# Substitutions in a helical minibinder against a Halonotius response regulator

The surface this binder covers is mostly helical, with hydrophobic and aromatic side chains set among charged ones, and it extends onto neighboring strands and loops. It belongs to a response regulator from an unclassified Halonotius, a protein containing CheY-like receiver, AAA-type ATPase and DNA-binding domains; the sequence here may be only part of it. All structures and binding outcomes below are computer predictions, not measurements.

Target sequence: MDSERERTILIVEDEQSLAALHAHHLQDDYEARVAFTGGEALVELTSDIDLVLLDRRMPGMSGDELLEHIDDWESDCQVIMVTAVDPDLDIIEMPLAGYLTKPVSKEELLTAVEQAFLIDDYEHLVSEYYETRKKYATLTAEFSPTEIDDERFDDLASRIDELEVEMNEILEQFPDDELRDAFRGIHESA

Starting binder: SEELTEELAEARERLWELLDRFSDSAEDLSDDEFDDIEEEIEDRMEEFRNLFVLYFFARRRERRRR

This is the structural model for those sequences.
Amino acid sequence: MDSERERTILIVEDEQSLAALHAHHLQDDYEARVAFTGGEALVELTSDIDLVLLDRRMPGMSGDELLEHIDDWESDCQVIMVTAVDPDLDIIEMPLAGYLTKPVSKEELLTAVEQAFLIDDYEHLVSEYYETRKKYATLTAEFSPTEIDDERFDDLASRIDELEVEMNEILEQFPDDELRDAFRGIHESA
Amino acid sequence: SEELTEELAEARERLWELLDRFSDSAEDLSDDEFDDIEEEIEDRMEEFRNLFVLYFFARRRERRRR
Repeated sequence: MDSERERTILIVEDEQSLAALHAHHLQDDYEARVAFTGGEALVELTSDIDLVLLDRRMPGMSGDELLEHIDDWESDCQVIMVTAVDPDLDIIEMPLAGYLTKPVSKEELLTAVEQAFLIDDYEHLVSEYYETRKKYATLTAEFSPTEIDDERFDDLASRIDELEVEMNEILEQFPDDELRDAFRGIHESA
Repeated sequence: SEELTEELAEARERLWELLDRFSDSAEDLSDDEFDDIEEEIEDRMEEFRNLFVLYFFARRRERRRR
């Protein structure tokens, strides 16, 4: 479980009292760091930042501009954007893990962060599943079972089974009963 | 809403169906075919993620209107 380590969240917010409030809300479950400008955020963005809580409007570098920098780095860093106005559907095309409209309650903040990490975990499991299946297929195409050490085949097959279980377990962790029931209800006997 | 719930579940199912088809035929795939399937998997995962974000955005708006 990669969730055993404490995840680190960078709060990018030019209003210092609001940044402190967000950090206070997050500090029980996460390591919270603060940047008051886009320039400070670029300095603080290191490989150990797992999620950025990003104010959309800031003096100097905007949240949209910072999001472009984060996206260009191709990091695993998730981004939740915070703004004063209700978003419209164009946010679906931005590379975001969430979108929050001020004022943000503690519950809304924690729920959004948890959901962002759940979907990030799911994406990583899907990627590993594909890569493990690819290795298995390559070995099967090049060698007979008797030519390959049975342990290597068994290890790959076991990992594939584990990944299927883990991906389904992530879906069961979503906090919404209606959604969890829908994921269970879509499977077809094939 | 119920429609978004179904769309999200269907997006997950499309991802699983693609992974299953890959598993069934992977032994015979060329390098180019592997690359094509990998891109399709990435697209389906992005689709799922985008619907996931939309679902929770829409759900939050419903709760605030109560």

The binder has two helices and 66 residues, so any higher residue number belongs to the target. Each trial alters the baseline, the best design so far. Substitutions arrive together, which makes any explanation an inference.

## Trial 1: Leu19→Gly, Glu38→Gln

Leu19, in helix 1, packs against the target's Tyr129. Glu38, in helix 2, rests on Tyr130, near the like charge of Glu131.

Predicted affinity falls, and the starting design remains the baseline. Both new residues only graze the target. Glutamine removes a possible repulsion, but glycine gives up side-chain packing and tends to destabilize helices, probably the greater cost.

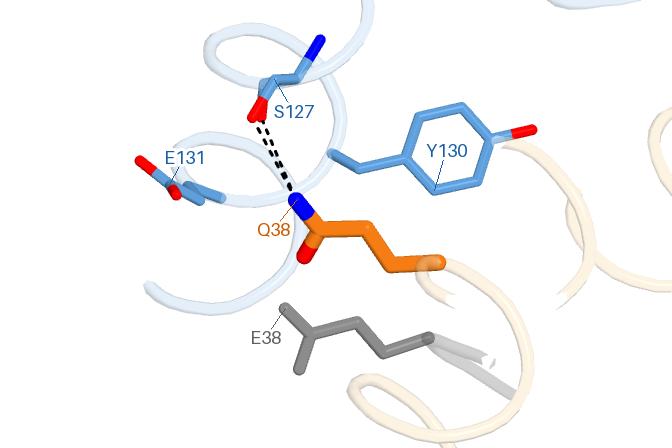
Glu38→Gln beside Ser127, Tyr130 and Glu131, with the old side chain gray, the new one orange and target residues blue. Throughout, dashed lines are the polar contacts of just the one model drawn; the description keeps to bonds found in a majority of the models.

## Trial 2: Phe48→Tyr, Arg61→Leu

Both sites lie in helix 2. Phe48 sits against Ile119, Tyr122 and Phe183, while Arg61 has no lasting contact.

The pair comes out far behind in the prediction and is dropped. No reliable binding arrangement emerges, so contacts cannot explain the result. One possibility is that tyrosine's added hydroxyl finds no room in this hydrophobic patch.

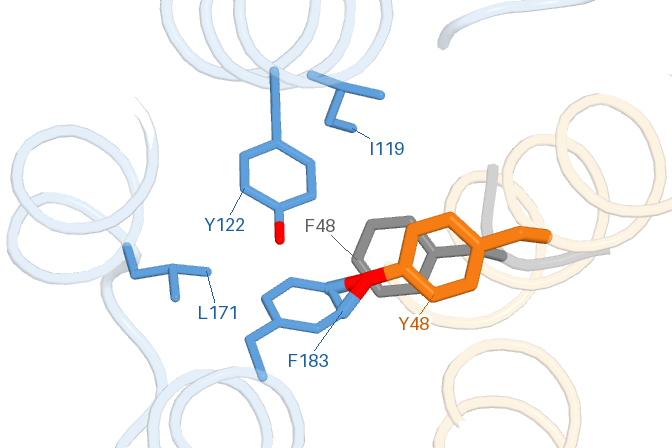
Phe48→Tyr with Ile119, Tyr122, Leu171 and Phe183.

## Trial 3: Ala26→Arg, Glu27→Trp, Arg59→Gln

Ala26 brushes Ala137, and Glu27 lies against Thr140. In helix 2, Arg59 forms salt bridges with Asp176 and Glu178.

This set is computed to be strongly unfavorable. Arg26 packs against Ala137 and Trp27 against Thr140 and Ala141, but Gln59 scarcely reaches Asp176. Lost charge pairing may outweigh the added packing, or the bulkier residues may fit poorly.

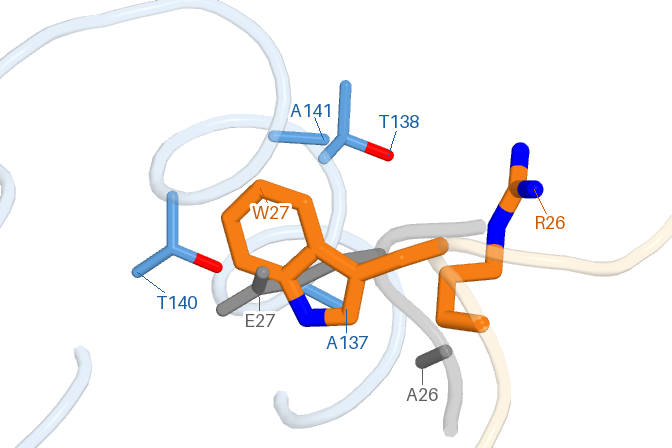
Glu27→Trp and Ala26→Arg near Ala137, Thr138, Thr140 and Ala141.

## Trial 4: Leu8→Ile, Phe48→Gln, Arg63→Asp

Leu8 touches Leu179, Phe48 occupies its hydrophobic patch, and Arg63 has no regular partner.

The combination is predicted to be neutral, leaving the baseline in place. Gln48 keeps only marginal contact with Tyr122, while Ile8 and the binder's Phe52 both pick up Phe183. Neighbors may be compensating, and position 48 may tolerate shrinking more readily than growing.

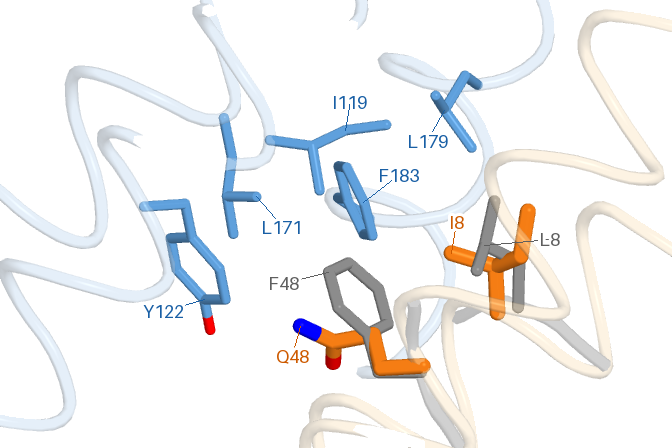
Phe48→Gln and Leu8→Ile among Ile119, Tyr122, Leu179 and Phe183.

## Trial 5: Phe56→Trp, Phe57→Tyr

Late in helix 2, Phe56 contacts Gln115 and Leu179, and Phe57 contacts Pro87 and Ile91.

Predicted affinity rises, making this the new baseline. Trp56 spans Gln115, Pro175 and Asp176. Tyr57 packs against Pro87 and Tyr99 and hydrogen-bonds to Asp86. Aromatic rings bearing polar groups plausibly suit these sites, where packing surfaces adjoin acidic loop residues.

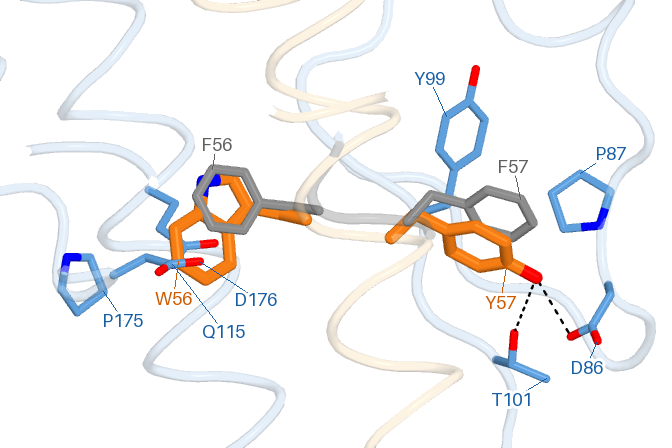
Phe56→Trp and Phe57→Tyr with Asp86, Pro87, Tyr99, Gln115, Pro175 and Asp176.

## Trial 6: Thr5→Phe, Arg60→Thr

Thr5, early in helix 1, touches Leu179. Arg60 packs against Leu100, hydrogen-bonds to the Thr101 backbone and forms a salt bridge with Glu108.

Predicted affinity hardly moves, and neither substitution is kept. Phe5 covers Glu178, Leu179 and Ala182, whereas Thr60 retains only packing against Glu108. A gain at one site may cancel a loss at the other.

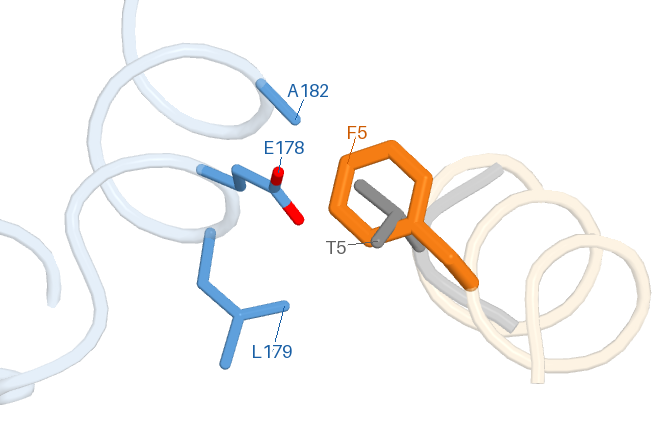
Thr5→Phe beside Glu178, Leu179 and Ala182.

## Trial 7: Phe34→Tyr, Tyr57→Met, Arg61→Tyr

Phe34 packs against Lys134 and has a backbone hydrogen bond with Tyr130. Tyr57 bonds to Asp86, which Arg61 just skims.

These changes are expected to reduce affinity and are discarded. Tyr34 preserves the old contacts, and Tyr61 finds no stable partner. Met57 reaches Ile91 and Tyr99 but loses Pro87 and the Asp86 bond, the likeliest cause.

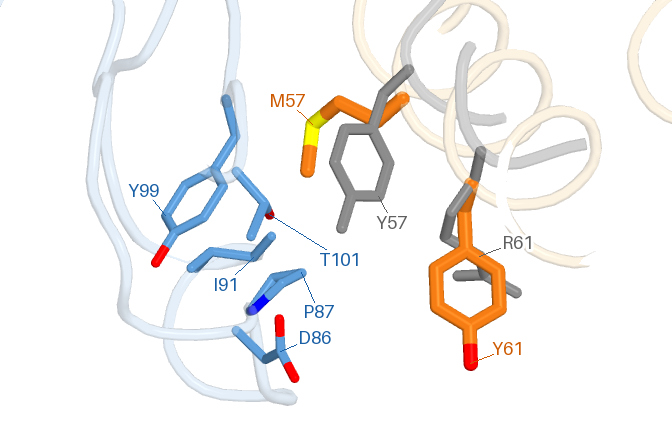
Tyr57→Met and Arg61→Tyr near Asp86, Pro87, Ile91 and Tyr99.

## Trial 8: Phe52→His, Arg63→Asn

Phe52 nestles against Gln115, Ile119 and Phe174, while Arg63 grazes Glu107.

The variant falls behind the baseline in the prediction. Asn63 makes no lasting contact. His52 keeps Phe174 and hydrogen-bonds to Gln115, but leaves Ile119. A polar ring is probably a poor exchange for hydrophobic packing here, even with a new bond.

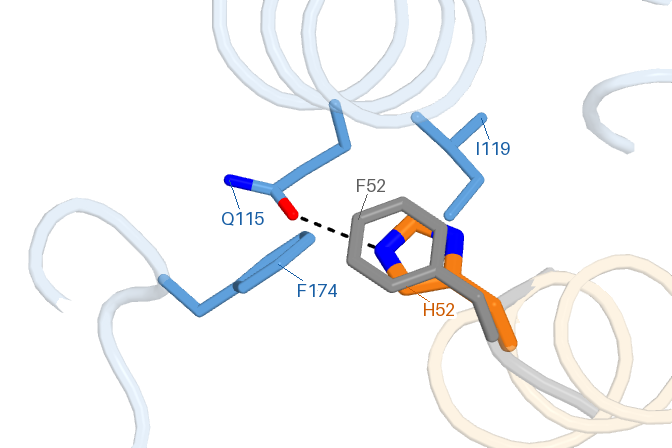
Phe52→His with Gln115, Ile119 and Phe174.

## Trial 9: Arg49→His, Phe52→Leu

Arg49 packs against Ile119, hydrogen-bonds to the Leu96 backbone and forms a salt bridge with Glu123. A helical turn away, Phe52 touches Gln115, Ile119 and Phe174.

This pair is predicted to be beneficial and joins the baseline. His49 keeps the same partners, now hydrogen-bonding to Glu123. Leu52 holds both Ile119 and Phe174. Together with the previous trial, this suggests that position 52 needs hydrophobicity more than a ring.

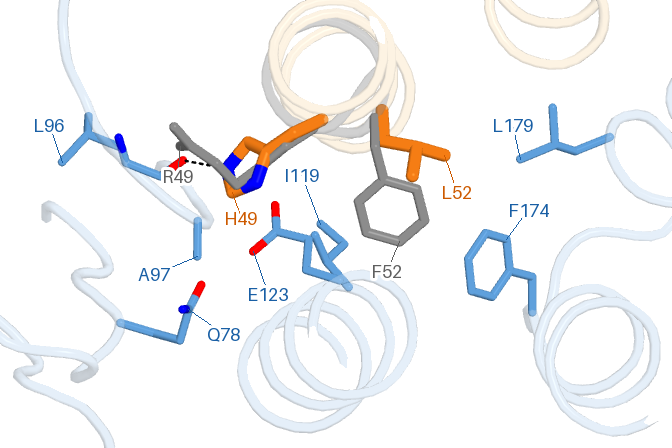
Arg49→His and Phe52→Leu with Leu96, Ile119, Glu123 and Phe174.

## Trial 10: Glu10→Ser, Phe22→Trp, Ile41→Val

Glu10 brushes Ile186. Phe22 lies against Tyr130 and Arg133, and Ile41 meets Tyr130 from the other helix.

Predicted affinity falls sharply, so the baseline stands. Ser10 has no regular partner, and Trp22 keeps the old ones. Val41 loses Tyr130, as does the binder's Phe34. A shorter side chain beside a bulkier ring may disrupt packing around this tyrosine.

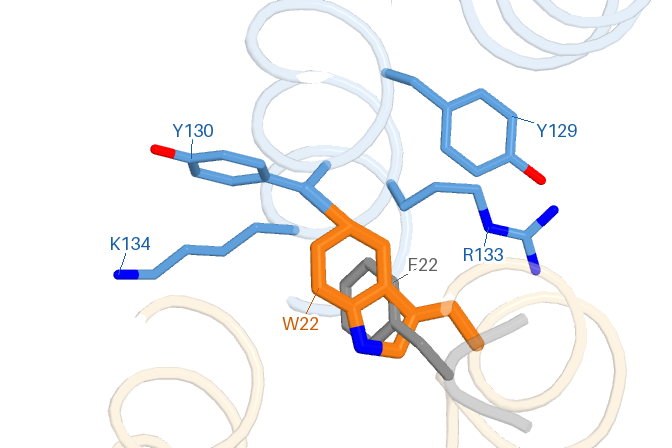
Phe22→Trp with Tyr129, Tyr130, Arg133 and Lys134.

## Trial 11: Glu2→Asp, Leu19→His

Glu2 makes no sustained contact with the target, while Leu19 packs against Tyr129.

The prediction is strongly unfavorable, and both are set aside. The complex cannot be modelled reliably, leaving no contacts to interpret. Since Glu2→Asp is conservative and glycine at 19 also accompanied a decline, losing the hydrophobic leucine is the leading suspect.

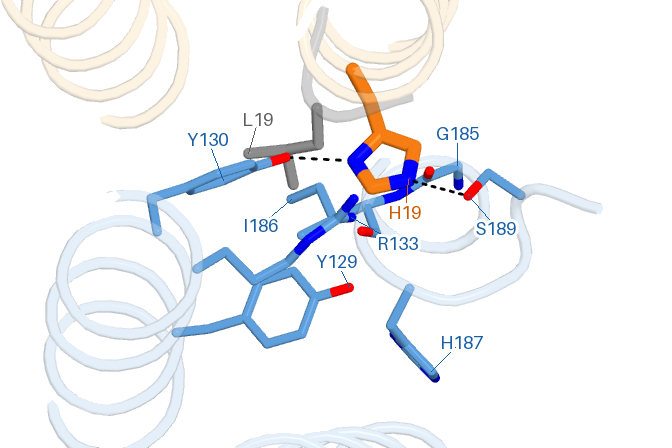
Leu19→His with Tyr129, Tyr130, Arg133 and Ile186.

## Trial 12: Val53→Leu, Arg60→Trp

Val53 rests on Ala97. Arg60, in the current baseline, packs against Leu100 and hydrogen-bonds to Gln115.

The two are expected to reduce affinity greatly and are not retained. Leu53 shifts to Gly98, and Trp60 lies across Leu100, Thr101 and Glu108 without the Gln115 bond. Threonine at 60 was tolerated earlier, so excess bulk against the target's strand seems likelier than a strict need for arginine.

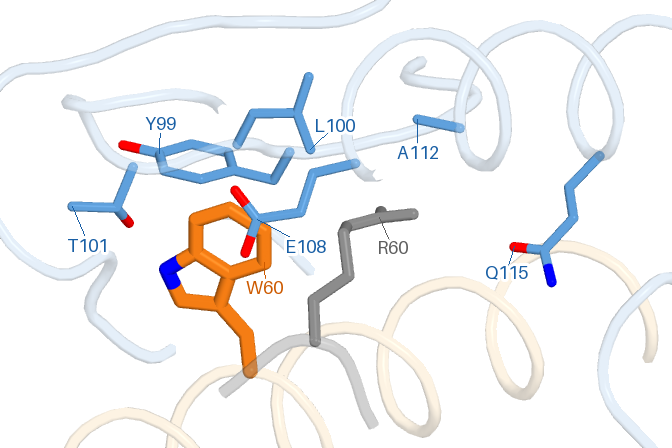
Arg60→Trp with Leu100, Thr101, Glu108 and Gln115.

## Trial 13: Leu8→Ile, Glu27→Arg, Glu38→Thr

Leu8 contacts Leu179, Glu27 contacts Ala137 and Thr140, and Glu38 lies on Tyr130 near Glu131.

This design comes out far behind the baseline in the prediction. Ile8 adds Phe183, Thr38 keeps Tyr130, and Arg27 hydrogen-bonds to the backbones of Thr140 and Phe143. Although the binder's Arg59 loses its bridge to Glu178, the contacts do not readily explain so large a drop. Ile8 appeared in a neutral trial, which shifts suspicion toward the other two.

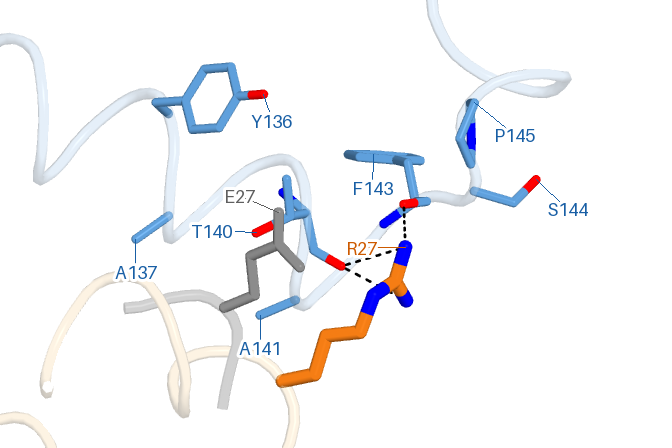
Glu27→Arg beside Ala137, Thr140, Ala141 and Phe143.

## Trial 14: Glu27→Ile, Ile41→Arg

Glu27 sits against Ala137 and Thr140, and Ile41 against Tyr130.

The pair is predicted to be deleterious and is left out. Ile27 only skims Ala141, while Arg41 places a charged side chain against Val126 and Tyr130, a largely nonpolar surface. Either could be responsible. Every replacement of Glu27 has accompanied a decline, though none was tested alone.

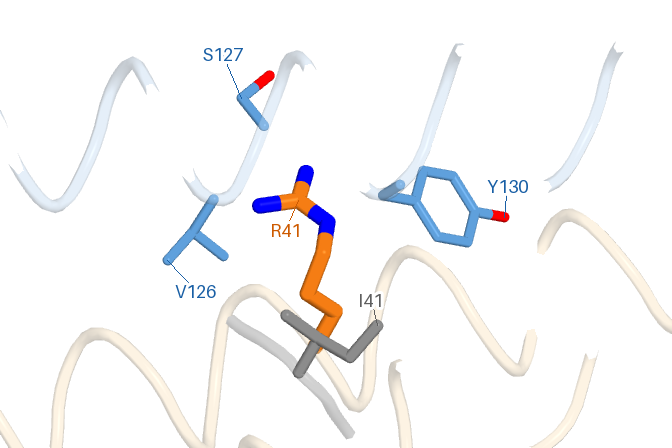
Ile41→Arg with Val126, Ser127 and Tyr130.

## Trial 15: Ala9→Ile, Arg12→Leu, Arg61→Glu

In helix 1, Ala9 touches Ile186, and Arg12 lies against Leu171 and Phe183. Arg61 now has a salt bridge with Asp86.

This set is expected to enhance affinity and becomes the baseline. Ile9 covers Ala182 and Ile186, and Leu12 covers Phe183 and Ile186, plausibly a better match for this nonpolar helix face. Glu61 hydrogen-bonds to Thr101 but sits near the like charge of Asp86, so its own contribution is uncertain.

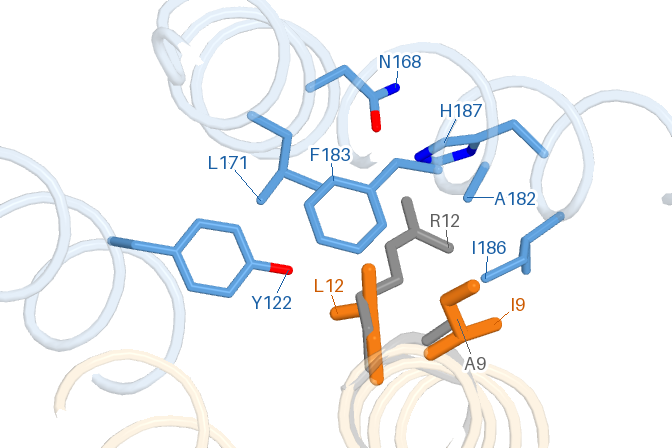
Arg12→Leu and Ala9→Ile with Leu171, Ala182, Phe183 and Ile186.

## Trial 16: Trp16→Phe, Phe34→Met, Asn50→Arg

Trp16 hydrogen-bonds to Tyr122 and packs against Ile186 and His187. Phe34 rests on Lys134, and Asn50 grazes Ile92.

Predicted affinity falls, and the baseline is unchanged. Phe16 adds Leu171 but lacks the ring NH needed to bond to Tyr122. Met34 keeps the backbone bond with Tyr130 yet loses Lys134, while Arg50 remains peripheral. Either lost contact could account for the decline.

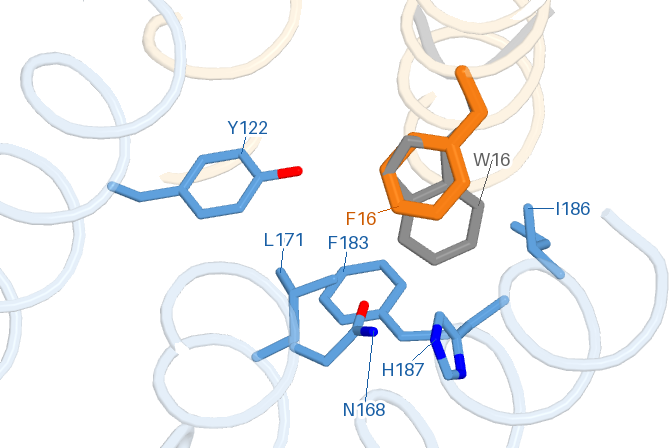
Trp16→Phe with Tyr122, Leu171, Ile186 and His187.

## Trial 17: Ser23→Val, Glu38→Asp

Ser23 touches Arg133, and Glu38 packs against Tyr130 near Glu131.

The pair is computed to be neutral and is not adopted. Val23 keeps Arg133. Asp38 gains hydrogen bonding with Tyr130 and a salt bridge with Lys134, but remains near Glu131. Losses elsewhere, including the binder's Leu19 leaving Tyr129, may offset these gains.

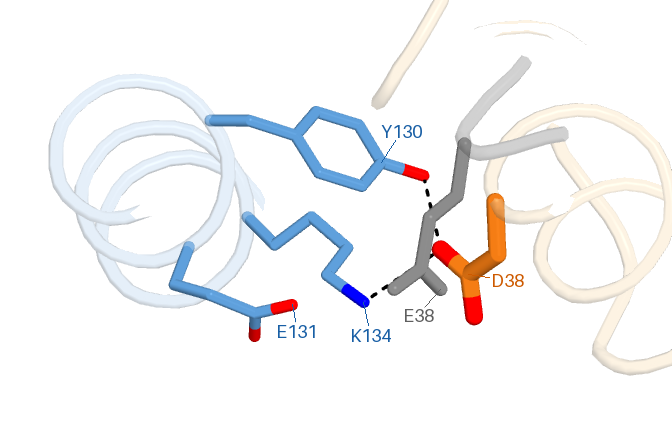
Glu38→Asp with Tyr130, Glu131 and Lys134.

## What this target wants from a binder

The best design comes from trial 15 and carries Ala9→Ile, Arg12→Leu, Arg49→His, Phe52→Leu, Phe56→Trp, Phe57→Tyr and Arg61→Glu. Its interface is modelled with confidence, and it comes out far ahead of the start in the prediction.

Final binder: SEELTEELIEALERLWELLDRFSDSAEDLSDDEFDDIEEEIEDRMEEFHNLLVLYWYARREERRRR

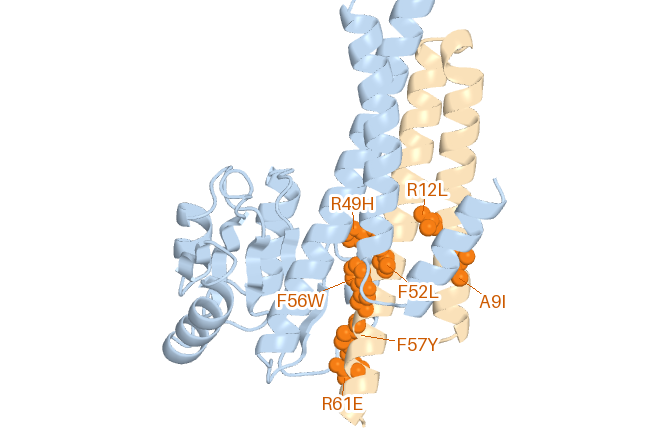
The final complex, with the target pale blue, the binder pale orange and side chains that differ from the start as orange spheres.

The predictions favor aliphatic side chains on the target's nonpolar patches: binder positions 9 and 12 against Ala182, Phe183 and Ile186, 19 against Tyr129, 41 against Tyr130, and 52 against Ile119 and Phe174. Phenylalanine at 22 and 34 completes the packing around Tyr130, Arg133 and Lys134.

Where packing surfaces meet polar groups, they favor rings that can hydrogen-bond: Trp16 by Tyr122, His49 by Glu123, Trp56 by Asp176 and Tyr57 by Asp86, although that last bond is not evident in the final model. They also support keeping Arg59 opposite Asp176, Glu27 by Ala137, and an acidic residue at 38.

The changes to avoid, on these predictions, are glycine or histidine at 19, histidine at 52, valine or arginine at 41, and extra bulk at 22, 48, 53 or 60. Each preference is inferred from grouped substitutions, and added contacts alone often bring no predicted gain.